The target was a MarR family transcriptional regulator from Bacillales, or possibly one domain of it: MKEYLKVIEQIYETFDQFKILVAQEVKEAQQLESFALTPQQEMMMVYIIRNQPVTSNDIAAYLNISKSAVSQVIPKLEEKKMINRQVNPSNRREIYITLGPRGQEYLQLLNHIDELLVRKYYSKVKLEELRDVLAILNKIVE

The starting design was a 64-residue minibinder with two helices: MHYFELLKMIDRVKSLAKRLLDLYKELEENPENAEEIEKEIEETAKELIQAIFDFAVFMAENGQ

Structure prediction before any mutation:
Amino acid sequence: MKEYLKVIEQIYETFDQFKILVAQEVKEAQQLESFALTPQQEMMMVYIIRNQPVTSNDIAAYLNISKSAVSQVIPKLEEKKMINRQVNPSNRREIYITLGPRGQEYLQLLNHIDELLVRKYYSKVKLEELRDVLAILNKIVE
Amino acid sequence: MHYFELLKMIDRVKSLAKRLLDLYKELEENPENAEEIEKEIEETAKELIQAIFDFAVFMAENGQ
Repeated sequence: MKEYLKVIEQIYETFDQFKILVAQEVKEAQQLESFALTPQQEMMMVYIIRNQPVTSNDIAAYLNISKSAVSQVIPKLEEKKMINRQVNPSNRREIYITLGPRGQEYLQLLNHIDELLVRKYYSKVKLEELRDVLAILNKIVE
Repeated sequence: MHYFELLKMIDRVKSLAKRLLDLYKELEENPENAEEIEKEIEETAKELIQAIFDFAVFMAENGQ
């Protein structure tokens, strides 16, 4: 029991240490903080990046928040040039949201971070090591 | 855009590990509720191992 709890504590500490290392890599890039986005704004930007062109209704449904909450944030993102709003020429009541010029810079930074993480950390995990984890899971289901 | 997914997976593992430690402490302090707490321990341990596996798969898949 005492040894088992020590292992659980070590799992927590190892993942906490890994999070610190990843945060240091992002800080050394020194560009992500310059966008000054809240966590909600980051989630909106990621959704827009993946799915553009989108509507405010699409964003509200994805984030499970009210359309009025989205409508309060969209002008702030547009003012920062993170997004553009465009009227659908086939339906003037419909407003599409796409990446703006600074939104493109944000996307390029996220891609750079992903490439750095691949080089430094993701490539360290090997297929043989996954088999060890799977063996543990198989014991549990018995 | 795997950075934010990575952070979520790390936080999931940490949260489950912490909850499991707290449940063992609760079991020691509340033996009258042992059966209920032991059920929660079992479920949390299964979730923790699954979350670690999901993290390892994520790392291996994106390290290609």

The site was largely helical and hydrophobic. The binder's N-terminus sat against target V46, L110 and D114, its first helix ran along target Y12, F15, F18 and K19, and its second covered target residues from Y122 to I140. Every structure and binding effect here was predicted by computer, and none was measured. Each round altered the parent, the best design up to that point.

## Round 1

The first changes were L7→I, D11→N, K14→E and M59→V. Binder L7 had touched target K19, D11 and K14 had formed salt bridges with target K19 and D16 respectively, and M59 had nestled among target F18, Y121, Y122 and V125.

Computed binding held level, and the parent stayed. Target K19 now made a hydrogen bond with N11 and a salt bridge with E14, perhaps offsetting the lost pairings.

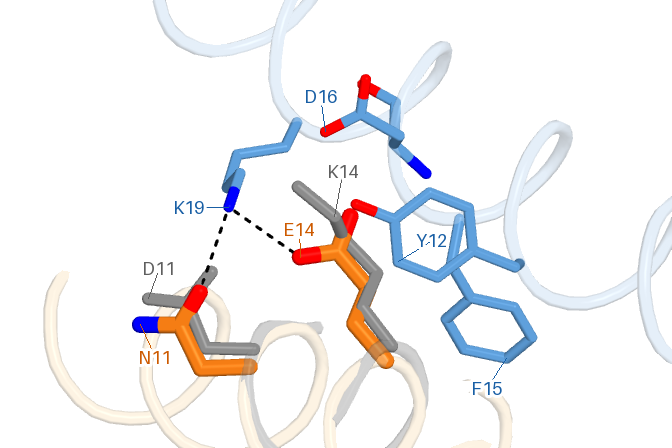
K14→E and D11→N near target D16 and K19, with old side chains gray, new ones orange and target residues blue. The close-ups each come from a single predicted structure, whose polar contacts are dashed; the discussion ignores those that don't recur across predictions.

## Round 2

M59→R and N62→Y replaced two second-helix residues that leaned on target Y122.

Predicted affinity fell sharply, and the binder could not be placed reliably. Putting a charge into M59's hydrophobic niche was one plausible cause, though neither change was tested alone.

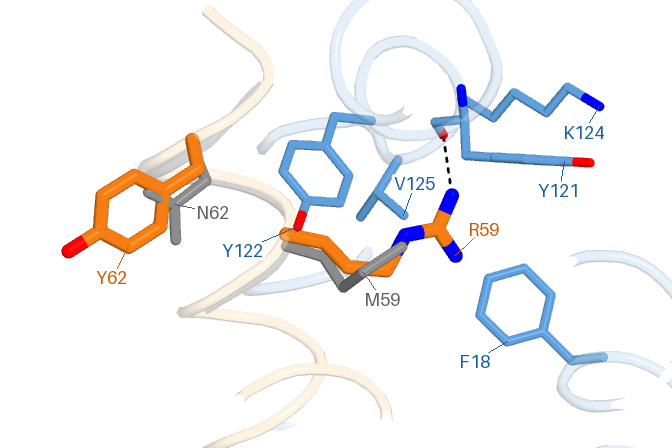
M59→R and N62→Y near target F18, Y122 and V125.

## Round 3

Next came I10→M, F53→V, F55→S and A60→P. Binder I10 and F55 had shared target F15 and F18, F53 had covered target V133, L134 and L137, and A60 had met target L130.

The set was predicted to be very harmful, leaving the binding geometry uncertain. Serine may have stripped away aromatic packing, and proline may have distorted the helix.

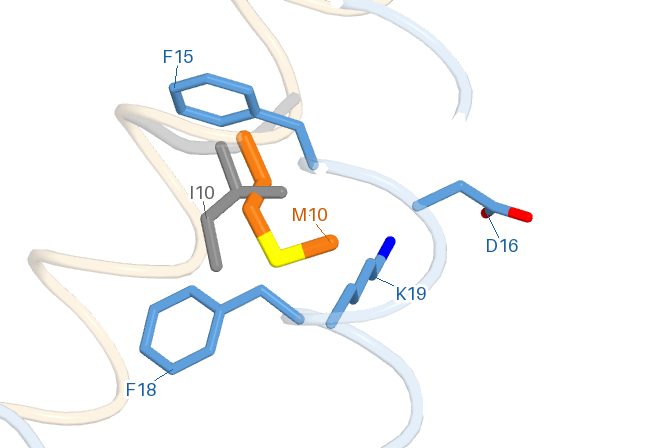
I10→M laid onto the parent's pose, near target F15, F18 and K19.

## Round 4

This round combined M1→V, Y24→V, I49→W and I52→L. In that order, the old residues had touched the target around V46 and L110, at its N-terminus, around L137, and at I11.

Predicted affinity hardly moved, so nothing was kept. Both valines reached less of the target, while L52 added target F15, possibly in compensation.

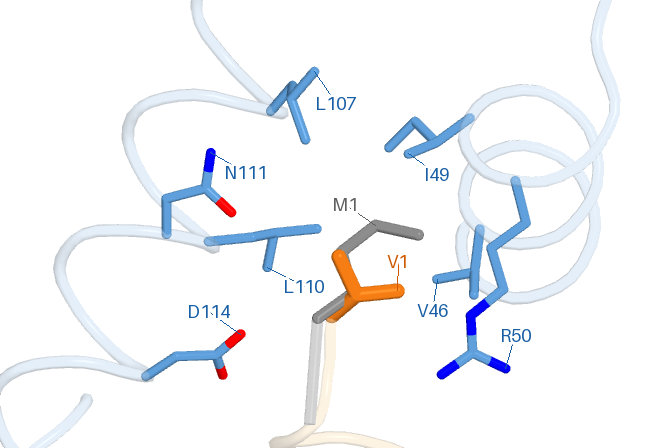
M1→V near target V46, R50, L110 and D114.

## Round 5

Y24→F removed a hydroxyl beside target M1, Y4 and L5, while A56→I enlarged a residue that only grazed target V125 and L130.

The pair was predicted to be harmless, and the parent remained. F24 kept the same neighbors, suggesting the hydroxyl was dispensable, and I56 reached target V133 without evident benefit.

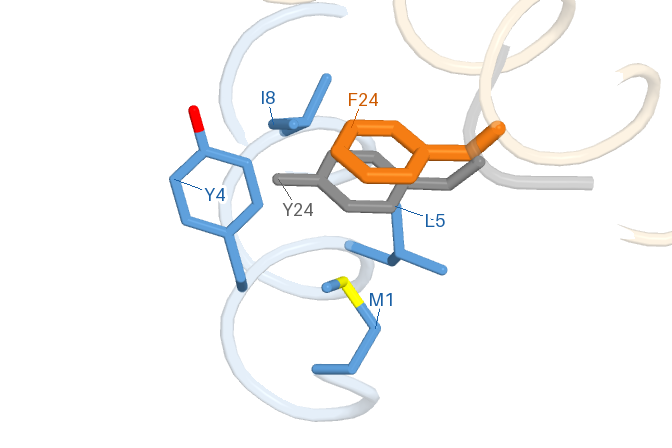
Y24→F near target M1, Y4 and L5.

## Round 6

H2→N and F4→M altered residues touching, respectively, target D114 and target V46 and L110. With them, F53→V and M59→I placed branched side chains at the target's L134 and Y122 patches.

Computed binding went up, and this design became the parent. N2 and M4 kept their predecessors' partners, V53 retained target L134 and L137, and I59 spanned target Y122 and L130. Binder M1 lost its backbone hydrogen bond to target R50 but gained one to target L110. A snugger overall fit seemed likely, though no single change could be credited.

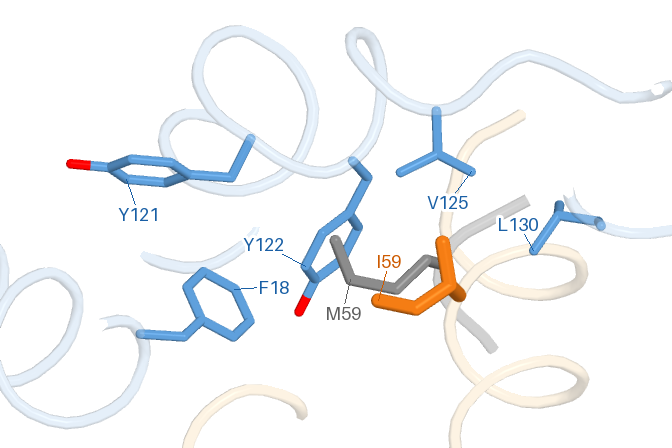
M59→I near target F18, Y122 and L130.

## Round 7

Y24→F returned with V57→L. In the new parent, Y24 lay against target M1 and L5, and V57 against target L134.

Computed binding was essentially unchanged, and neither was adopted. F24 added target Y4, while L57 had no lasting contact, so small effects may have cancelled.

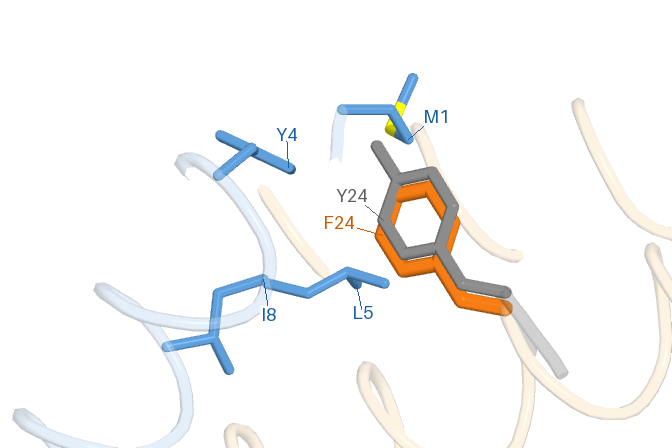
Y24→F beside target M1, Y4, L5 and I8.

## Round 8

The changes were I10→V, D11→M, A60→L and G63→E. Binder I10 had rested on target F15, F18 and K19, and D11 had paired with that lysine. A60 had brushed target L130, and G63 target V118 and Y122.

Together they were predicted to impair binding severely, and no dependable complex emerged. Less bulk at position 10 and a lost salt bridge could both have contributed.

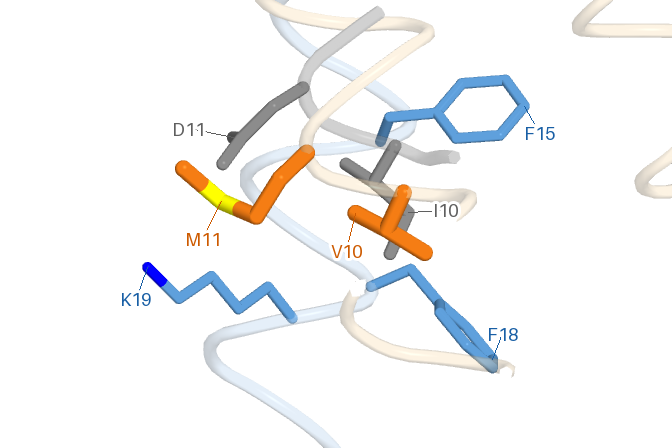
I10→V and D11→M near target F15, F18 and K19.

## Round 9

Y24→F, again beside target M1 and L5, was paired with V53→Y, where valine had contacted target L134 and L137.

Predicted affinity stayed about the same, as did the choice of parent. F24 picked up target I8, and Y53 kept only target L134. Position 53 apparently accepted a ring without needing one.

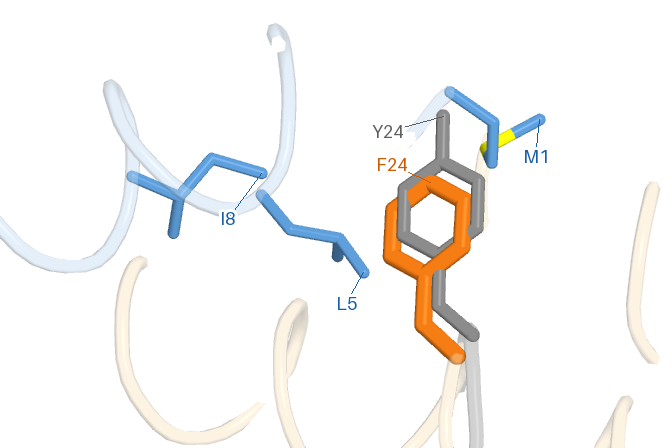
Y24→F near target M1, L5 and I8.

## Round 10

N2→F, M4→Y, K14→S and N62→V came together. Binder N2 had touched target D114, M4 target V46 and L110, and N62 target Y122. K14 had lain across target Y12 and F15 while pairing with target D16.

Computed binding went down. Although binder Y4 gained a hydrogen bond to target Y106, S14 retained only target Y12, and binder M1 lost its backbone hydrogen bonds. Those losses probably outweighed the additions.

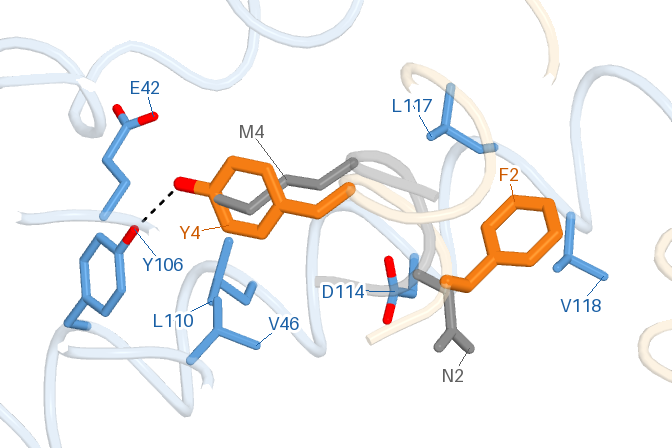
M4→Y and N2→F near target Y106, L110 and D114.

## Round 11

A56→V and G63→S enlarged two small second-helix residues. The alanine had scarcely reached target L130, and the glycine had skimmed target V118 and Y122.

The pair was predicted to improve binding and was carried forward. V56 settled against target L130 and L134, whereas S63 remained peripheral. Filling a hydrophobic gap was a reasonable explanation, although the valine was never tested separately.

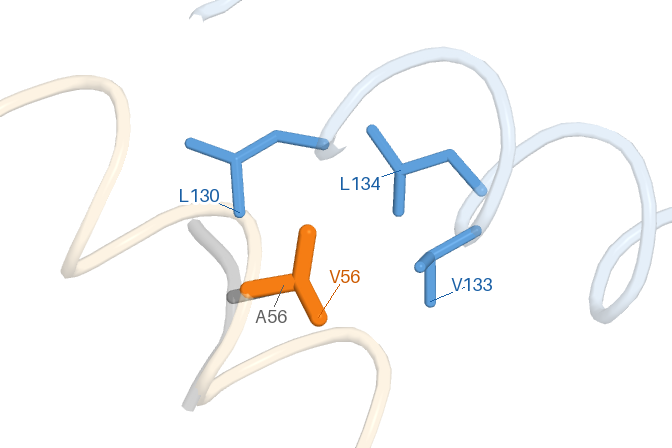
A56→V near target L130, V133 and L134.

## Round 12

M4→Y and K14→S now appeared by themselves. The methionine still met target V46 and L110, and the lysine target Y12, F15 and D16.

Predicted affinity fell. The tyrosine again bonded to target Y106, and the serine again lost target F15 and D16. Since round 1's glutamate had found another salt bridge, position 14 may favor a long, charged side chain, though the tyrosine could also have been responsible.

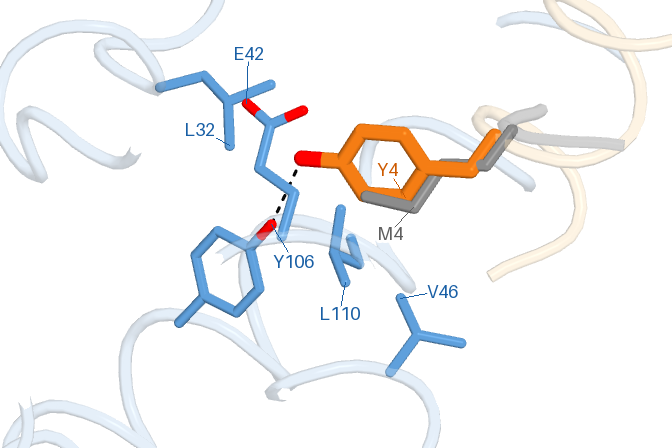
M4→Y near target E42, V46, Y106 and L110.

## Round 13

A17→P and Y24→H both lay in the first helix, where A17 had faced target Y12, and Y24 target M1 and L5.

Computed binding went down steeply. P17 added target I8 and I11, but H24 lost target M1, and binder K18 lost target Y12. The contacts alone hardly explained so large a drop; proline, lacking a backbone hydrogen-bond donor, probably strained the helix.

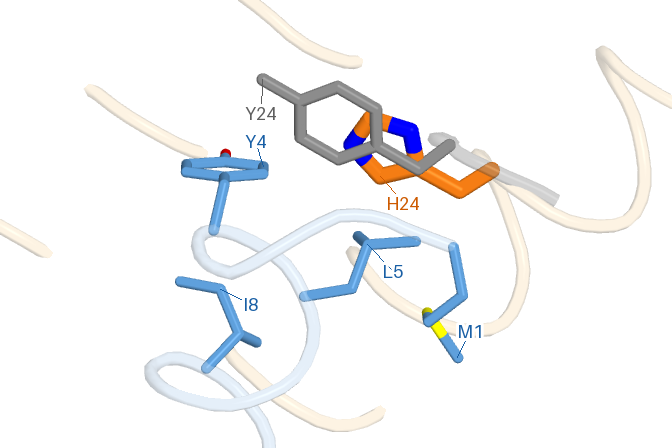
Y24→H near target M1, Y4 and L5.

## Round 14

This round brought E5→T, A17→F, I49→T and I59→R. Binder E5 had grazed target R50, and A17 had met target Y12. Binder I49 had covered target L137 and I140, and I59 target Y122 and L130.

The combination was predicted to be highly harmful, with no trustworthy placement of the binder. As in round 2, arginine at 59 was a suspect, but so were crowding at 17 and polarity at 49.

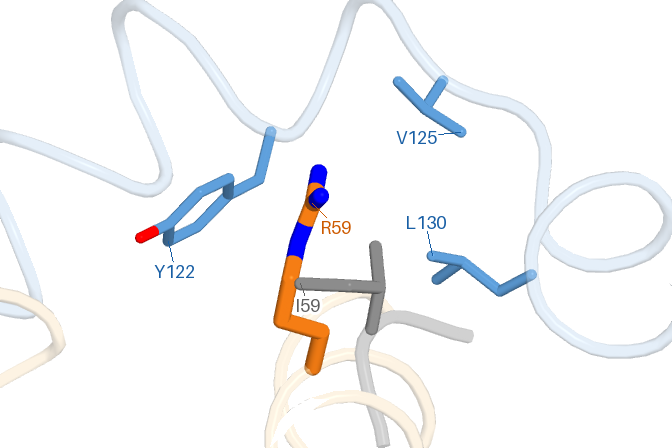
I59→R near target Y122, V125 and L130.

## Round 15

L6→G removed a side chain lying among target F18, V22 and Y122, while I52→L reshaped one touching target I11 and L137.

Predicted affinity fell a long way. G6 made no persistent contact, whereas L52 kept its neighbors and added target F15. Because L52 had been tolerated in round 4, glycine was the likelier cause, leaving a cavity and loosening the helix.

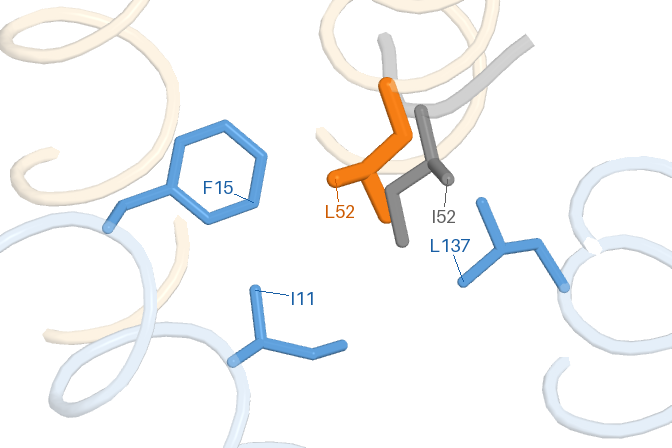
I52→L near target I11, F15 and L137.

## Round 16

M1→S and I10→S made two hydrophobic residues small and polar. Binder M1 had sat among target V46, I49, R50 and L110, and I10 against target F15, F18 and K19.

This was predicted to impair binding greatly, and the binder's position became uncertain. Serine presumably could not replace the nonpolar packing at one or both sites.

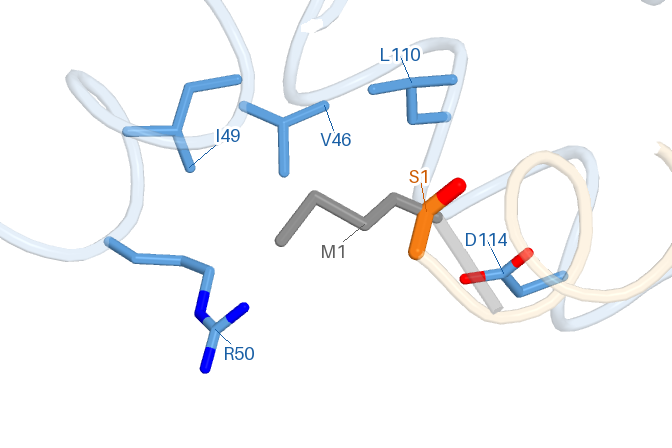
M1→S near target V46, I49, R50 and L110.

## The final design

The best design came from round 11, carrying H2→N, F4→M, F53→V, A56→V, M59→I and G63→S. Its interface was modelled with confidence, and its computed binding was far above the start's.

Its sequence was: MNYMELLKMIDRVKSLAKRLLDLYKELEENPENAEEIEKEIEETAKELIQAIVDFVVFIAENSQ

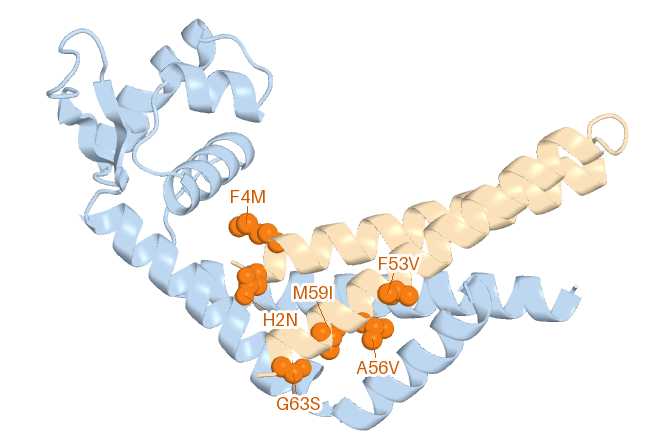
The whole final complex, with the target pale blue, the binder pale orange and side chains differing from the start as orange spheres.

What, then, did this target want? The predictions favored hydrophobic binder residues L6, I10 and F55 around target F15 and F18, and M1 tucked beside target L110, with the binder's first backbone groups bonding to target D114. They favored compact, branched side chains at binder positions 53, 56 and 59 along the target surface from Y122 to L137, and probably a long, charged residue at 14. Binder positions 24 and 52 tolerated other nonpolar residues.

The predictions disfavored designs with proline inside a helix, arginine at 59, or glycine or serine in place of the hydrophobic anchors. Because changes always came in groups, each of these preferences remained an inference.